Scientist: This site on glutaredoxin from Paeniglutamicibacter gangotriensis mixes exposed greasy side chains with acidic and basic ones. How does a nanobody cover the former without stranding the charges?

The target sequence is MQSPKEITLLVRPGCHLCSAAKKTVDEVTNRLGLTWESVDIDHDPGLLAQHSDEVPVLLVDGKVRDFWVIDPERLETLLTS

The starting nanobody is QVQLQESGGGLVEAGGSLRLSCLGSGLSTIFDHMGWFRQAPGKEREFVASIYLDSGFTNYADSVKGRFTISRDNAKNTVYLQMSSLKPEDTAVYYCAGLDDDENMVWGQGTQVTVSS

Here is the predicted structure of the unmutated complex.
């Protein structure tokens, strides 16, 4: 039995790429029956200090796996392997 | 120390072409996803194109699709942006960026591209 993957997208208000990244993550995870969450890093001083100039950031199981523009096919491969 | 260095910018007439290069150095670092961004005066930095260095898979902003091509030469630690059918609105400072193995974003200093009509 495989544990559910932990899928998080770090975002900020005013981030031009974040809307497209959210849409891609939502579409792929819905297709796979997985859940995900977005985290607004403006409300987390540690994340903001670490990631403020590089959002959106994709984390899977706590590890950074992608940035900026997320390819749906690569994401699906990542989430099904 | 990990560094990215852009080159190939300059002045070109509308309809012309330029090829930008982004050379990575600091061999202890593995770049996974590299890209090009641009910033015109008074505007926010804008995504242009990106490439995954392992698979070669590419992404483009809608504004450059069909005109720009991103590519890589992993043996030379270099990523290229071939720009064709250039327009005055492509005028900007072009930056390359990548992720190092410590999860730090690395940016180049930028190269100016100016497209005259």

Colleague: The structures here are predictions, and every verdict on binding is computed from them, not measured. Numbering is sequential along each chain, not by an antibody scheme. Each swap alters the binder, and each round is compared with the template, the best design so far.

Scientist: What does F31I/L99I do? Phe31 in CDR1 has no lasting contact, while Leu99 in CDR3 rests against target Val64 and Phe67.

Colleague: Predicted affinity rises sharply, and this becomes the template. Ile31 reaches target Val64, Arg65 and Phe67, Ile99 lies against Phe67 and Trp68, and the binder's Ile30 backbone hydrogen-bonds to target Arg74. The pair probably covers the greasy patch better, though this round cannot divide the credit.

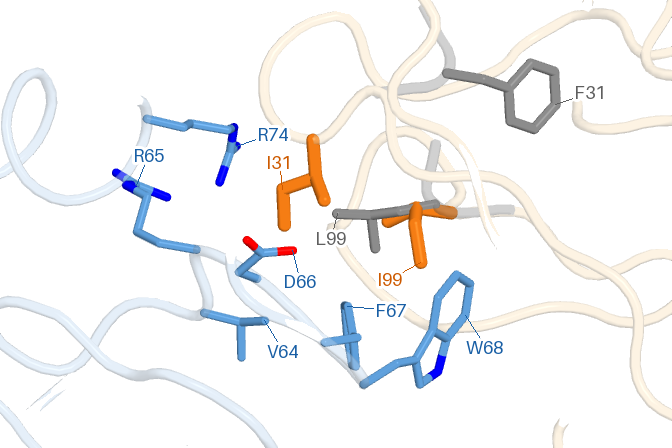
F31I/L99I near target Val64, Phe67 and Trp68, with the old binder laid onto the new pose, old side chains gray, new ones orange and target residues blue. Only one of the repeated predictions is pictured each time, with dashes for its possible hydrogen bonds; the discussion ignores those that don't recur across predictions.

Scientist: And F57K? Phe57 in CDR2 leans on target Asp71.

Colleague: It comes out ahead in the prediction and is carried forward. Lys57 keeps that contact and forms salt bridges with target Asp71 and Glu73. A positive charge likely suits this acidic spot better than an aromatic ring.

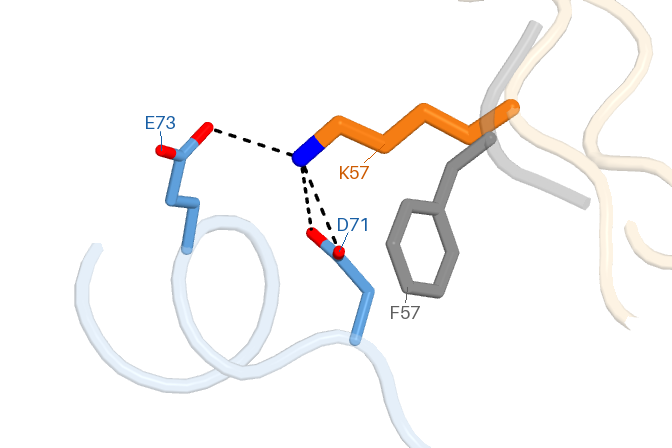
F57K beside target Asp71 and Glu73.

Scientist: Next is I30L/I31F, in CDR1. Ile30 touches target Arg65 and bonds to Arg74 through its backbone; Ile31 contacts Val64, Arg65 and Phe67.

Colleague: Predicted affinity falls. Neither new residue holds a lasting contact. Both are still hydrophobic, so shape seems to matter here.

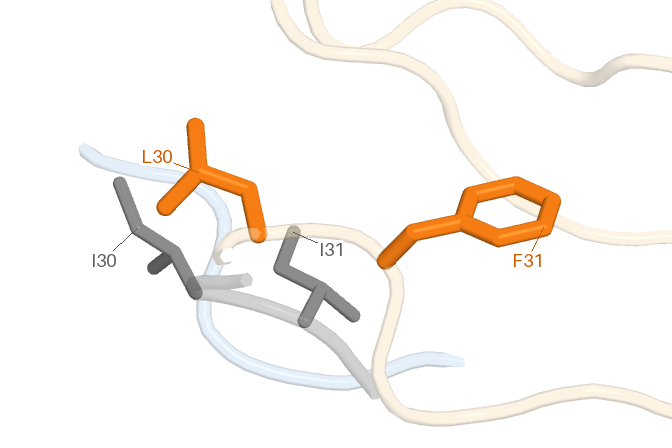
I30L/I31F, with the old binder laid onto the new pose and no target residue near enough to draw.

Scientist: What about K57R/M105I? Lys57 pairs with target Asp71 and Glu73, and Met105 in CDR3 lies against target Glu54 and Trp68.

Colleague: That falls behind in the prediction. Arg57 keeps the salt bridges and Ile105 adds target Phe67, so the contacts don't explain the loss.

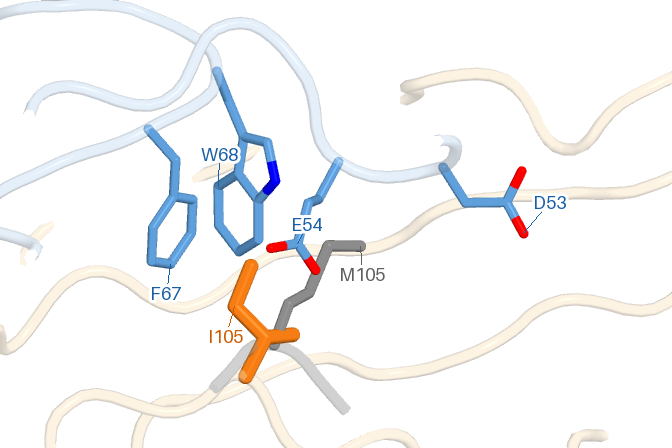
M105I among target Asp53, Glu54, Phe67 and Trp68.

Scientist: Then M34L, where the CDR1 methionine only grazes target Trp68?

Colleague: Predicted affinity drops. Leu34 is just as marginal, but binder Ile99 loses Trp68. This position usually faces the nanobody core, so the effect may be indirect.

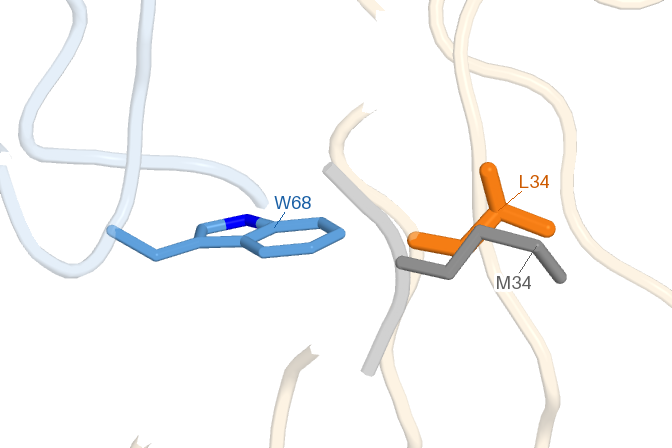
M34L near target Trp68.

Scientist: How does I31A fare? Ile31 sits against target Val64, Arg65 and Phe67.

Colleague: It comes out far behind in the prediction. Ala31 retains Arg65 and Phe67 and adds a backbone hydrogen bond to target Arg74, but loses Val64, while binder Ile99 loses Trp68. A methyl group is probably too small to fill the space.

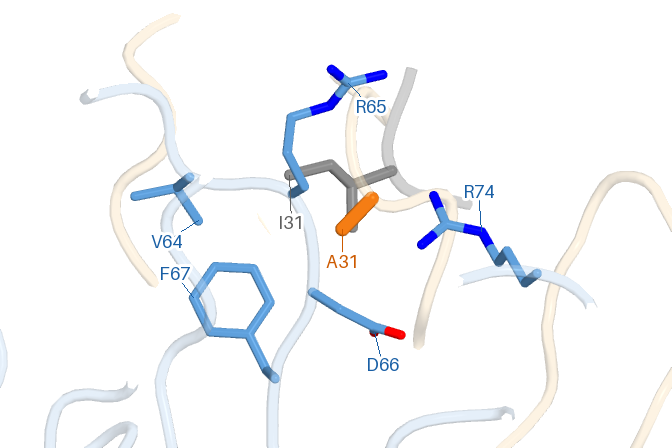
I31A with target Val64, Arg65, Phe67 and Arg74.

Scientist: Take H33V. His33 in CDR1 hydrogen-bonds to target Asp66 and the Phe67 backbone, and touches Trp68.

Colleague: Predicted affinity falls steeply. Val33 keeps only the Trp68 contact. Its side chain cannot donate a hydrogen bond, which likely leaves those target oxygens short of a partner.

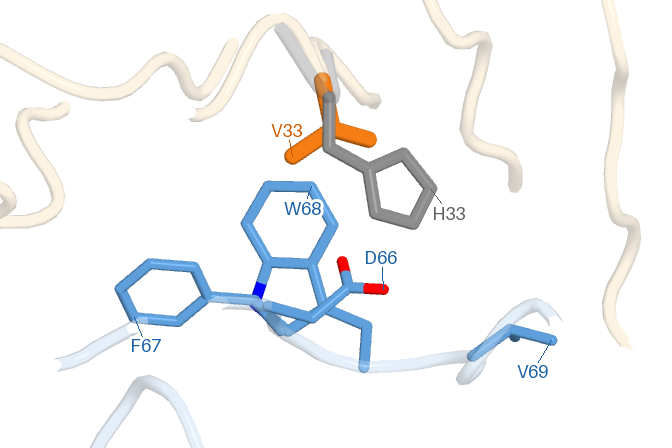
H33V beside target Asp66, Phe67 and Trp68.

Scientist: And T58A, at a CDR2 threonine with no regular target contact?

Colleague: The prediction is about level, so the template stays. Ala58 makes no lasting contact either. Binder Lys57 loses its bridge to target Glu73, suggesting that this particular bridge is dispensable.

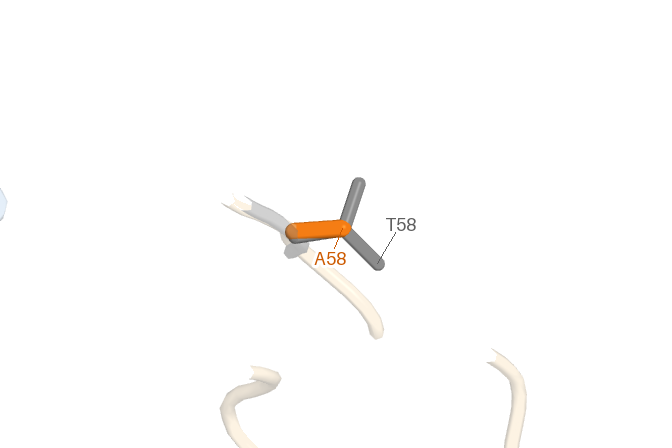
T58A, with no target residue close enough to draw.

Scientist: What of I31F alone, replacing the isoleucine against target Val64, Arg65 and Phe67?

Colleague: It lands far behind in the prediction. Phe31 touches only Val64, and the binder's Ile30 backbone loses its bond to target Arg74. The ring probably fits poorly, which supports a real role for Ile31 in the first round. Why the loss is milder alongside I30L is unclear.

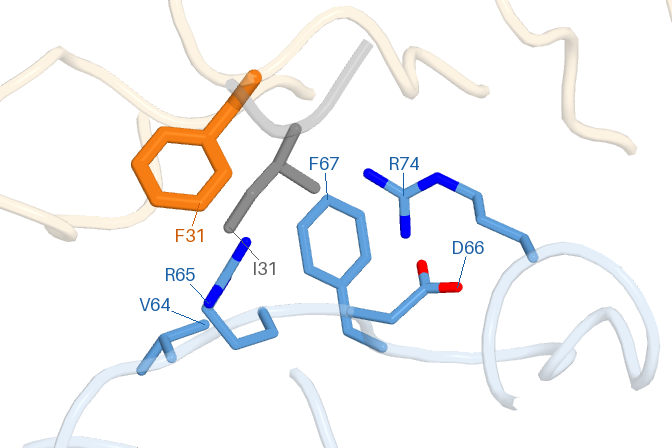
I31F near target Val64, Arg65, Phe67 and Arg74.

Scientist: Now G35R/K57R/N59F. Gly35 in CDR1 skims target Trp68, Lys57 bridges to Asp71 and Glu73, and Asn59 in CDR2 touches Val69.

Colleague: Predicted affinity plunges, and no reliable binding arrangement emerges. An arginine in place of glycine might crowd Trp68, but no single swap can be blamed.

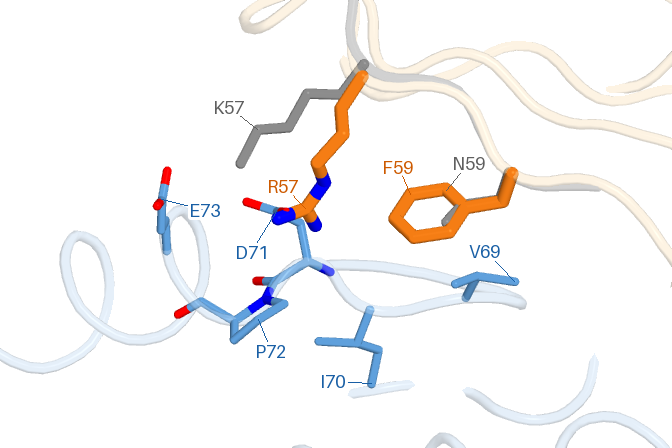
K57R/N59F near target Val69, Asp71 and Glu73, with the variant laid onto the earlier design's pose.

Scientist: How about I30F/K57R? Ile30 contacts target Arg65 and Arg74, and Lys57 lies along Asp71, pairing with it and Glu73.

Colleague: That ends up well behind in the prediction. Phe30 keeps the backbone bond to Arg74 but loses Arg65, and Arg57 keeps the salt bridges without nestling against Asp71. Looser packing at either position could be responsible.

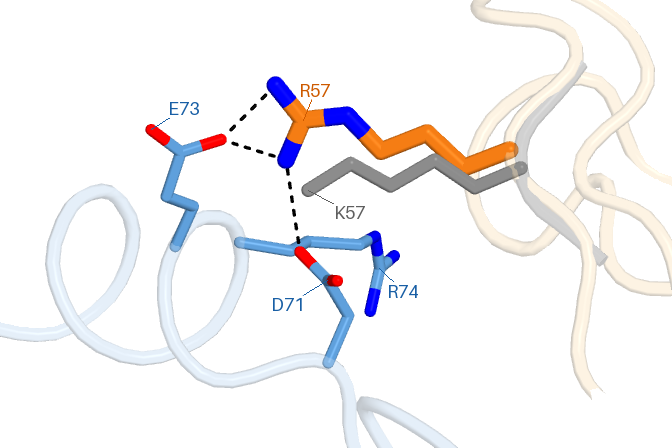
K57R with target Asp71, Glu73 and Arg74.

Scientist: Consider Y52F/N59S/M105L. Tyr52 in CDR2 hydrogen-bonds to target Asp66 and the Val69 and Asp71 backbones, and presses against Asp66, Asp71 and Arg74. Asn59 touches target Val69, and Met105 meets Glu54 and Trp68.

Colleague: Predicted affinity falls a long way. Ser59 and Leu105 preserve their contacts, and Phe52 lies against Val69, Asp71 and Arg74 but loses the hydrogen bonds. The missing hydroxyl is a plausible cause, though the swaps come together and CDR1 also loses contacts.

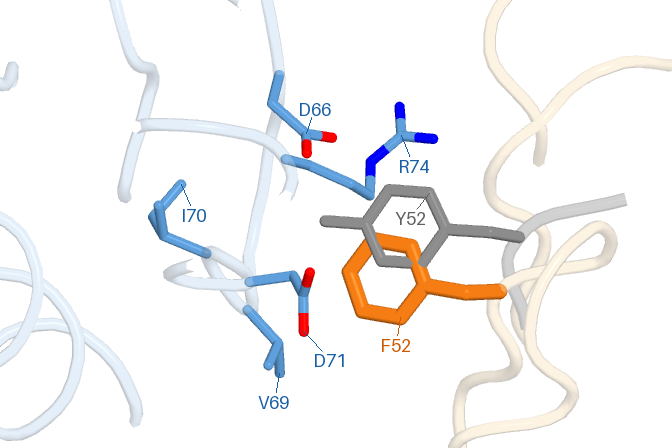
Y52F among target Asp66, Val69, Asp71 and Arg74.

Scientist: And Y52Q by itself, replacing the tyrosine bonded to target Asp66 and the nearby backbone?

Colleague: The design trails badly in the prediction. Gln52 only brushes Asp66, Asp71 and Arg74, and binder His33 and Ile99 lose Trp68. Polarity alone seems insufficient without the ring's reach and surface.

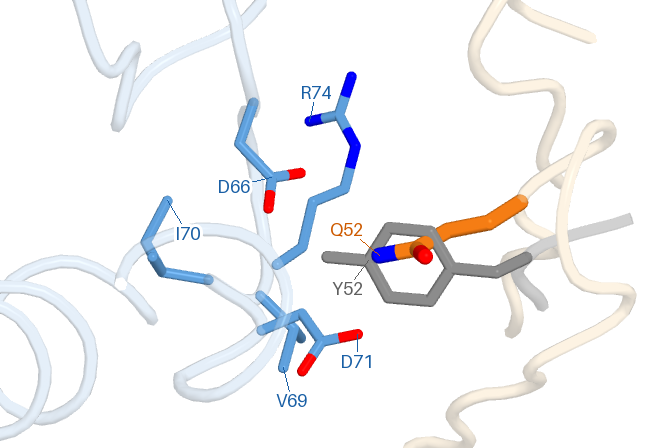
Y52Q near target Asp66, Asp71 and Arg74.

Scientist: What happens with M34Q/Y52K/K57R? Met34 is at the edge of target Trp68, Tyr52 bonds to Asp66, and Lys57 pairs with Asp71 and Glu73.

Colleague: There is a large fall in predicted affinity, and the complex cannot be placed with confidence. Losing the tyrosine may be enough, though a polar residue at 34 could also unsettle the nanobody core.

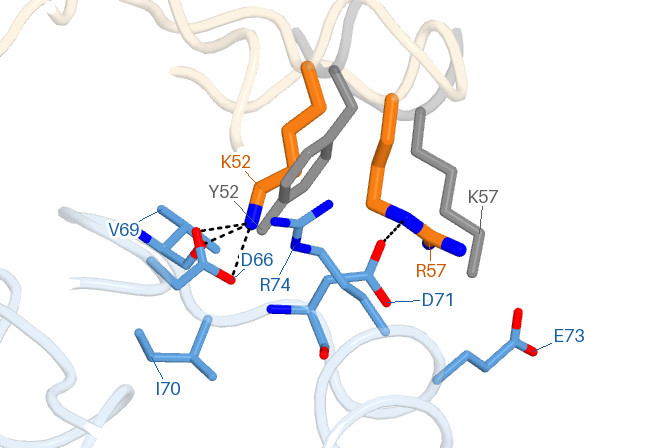
Y52K/K57R near target Asp66, Asp71, Glu73 and Arg74.

Scientist: Then Y52V, at the tyrosine lying against target Asp66, Asp71 and Arg74?

Colleague: It comes out far behind in the prediction, with no trustworthy docked structure. Valine offers neither ring nor hydroxyl, so it presumably cannot anchor this loop.

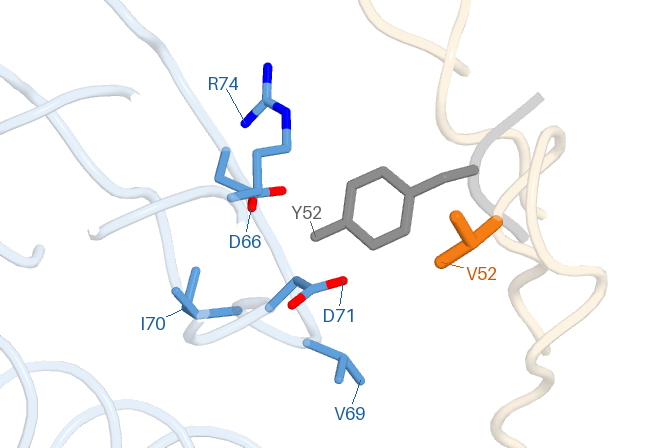
Y52V near target Asp66, Val69, Asp71 and Arg74.

Scientist: How does I31E/D32E/Y52W go? Ile31 covers target Val64, Arg65 and Phe67, Asp32 in CDR1 just reaches Arg74, and Tyr52 bonds to Asp66 and the nearby backbone.

Colleague: Predicted affinity drops heavily. Glu31 merely grazes Arg74, Glu32 has no firm contact, and Trp52 touches Val69, Asp71 and Arg74 without hydrogen bonds. A new salt bridge from binder Asp54 to target Arg74 apparently cannot offset those losses.

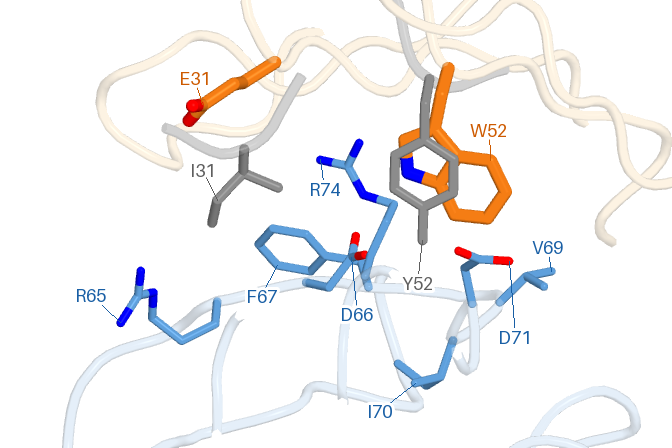
I31E/Y52W with target Arg65, Asp66, Phe67, Asp71 and Arg74.

Scientist: And I31F/Y52E/K57A? Those positions hold the target's Val64 patch, Asp66, and the Asp71 and Glu73 pair, respectively.

Colleague: The prediction puts it far behind and finds no dependable way to dock it. Phe31 is already costly alone, Glu52 would likely repel the target's aspartates, and Ala57 cannot form salt bridges.

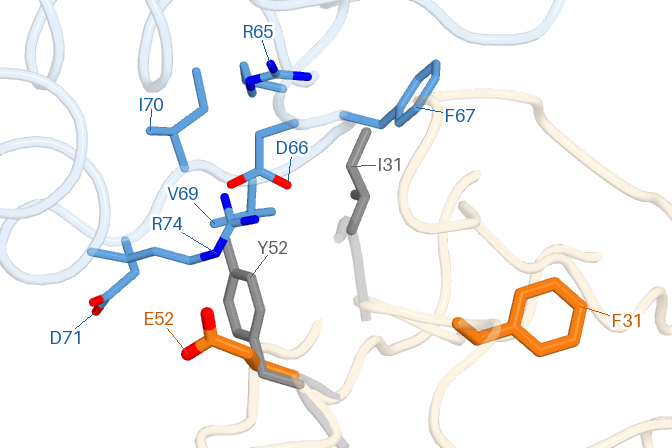
I31F/Y52E near target Asp66, Phe67, Asp71 and Arg74, with the variant laid onto the earlier design's pose.

Scientist: What about H33K/M34L/S55D? His33 bonds to target Asp66 and the Phe67 backbone and touches Trp68, Met34 grazes Trp68, and Ser55 in CDR2 has no lasting contact.

Colleague: Predicted affinity rises, making this the template. Lys33 forms a salt bridge with target Asp66, bonds to the Phe67 and Val69 backbones, and lies along Phe67 and Trp68. Binder Asp55 and Asp54 both pair with target Arg74. Leu34 stays marginal and is unfavorable alone, so the charge swaps probably supply the gain, in unknown shares. It comes despite some lost contacts, and despite binder Asp32 now sitting near the like-charged target Asp66.

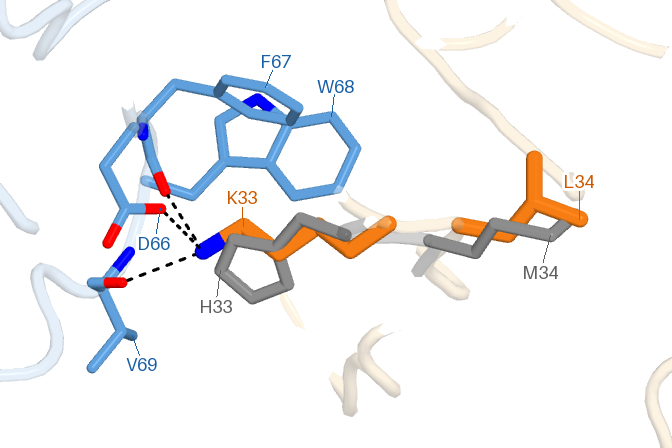
H33K/M34L with target Asp66, Phe67, Trp68 and Val69.

Scientist: Which design is best overall?

Colleague: That one, carrying F31I/H33K/M34L/S55D/F57K/L99I. It comes out far ahead of the start in the prediction, with a confidently modelled interface.

Its sequence is QVQLQESGGGLVEAGGSLRLSCLGSGLSTIIDKLGWFRQAPGKEREFVASIYLDDGKTNYADSVKGRFTISRDNAKNTVYLQMSSLKPEDTAVYYCAGIDDDENMVWGQGTQVTVSS

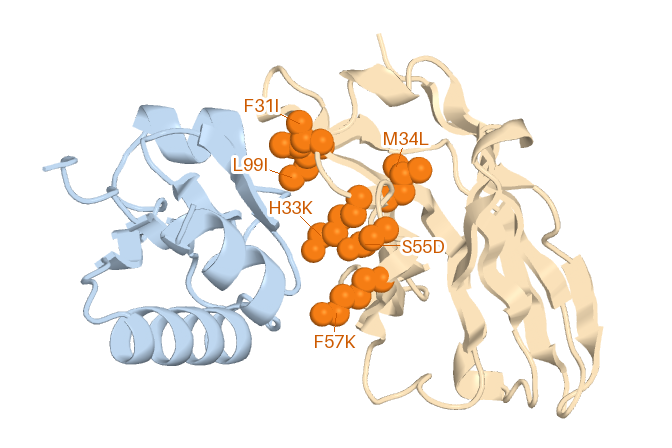
The whole final complex, with the target pale blue, the binder pale orange and side chains that differ from the start as orange spheres.

Scientist: So what does this target want from a binder?

Colleague: The predictions favor nonpolar cover for target Val64, Phe67 and Trp68, supplied by binder Ile31, Ile99 and Met105, with framework Phe37 and Phe47 against Trp68. They favor tyrosine at 52, apparently for both ring and hydroxyl, and a hydrogen-bond donor at 33, with lysine in the best design. Matched charges complete the interface: Lys33 toward target Asp66, Lys57 toward Asp71 and Glu73, and aspartates at 54 and 55 toward Arg74.

They disfavor alanine or phenylalanine at 31, valine at 33, and every tested replacement for Tyr52. Arginine at 57 appears only in losing combinations, so its own effect is unresolved. Above all, avoid assuming that a similar side chain will serve, since the modelled interface is sensitive to shape as well as chemistry.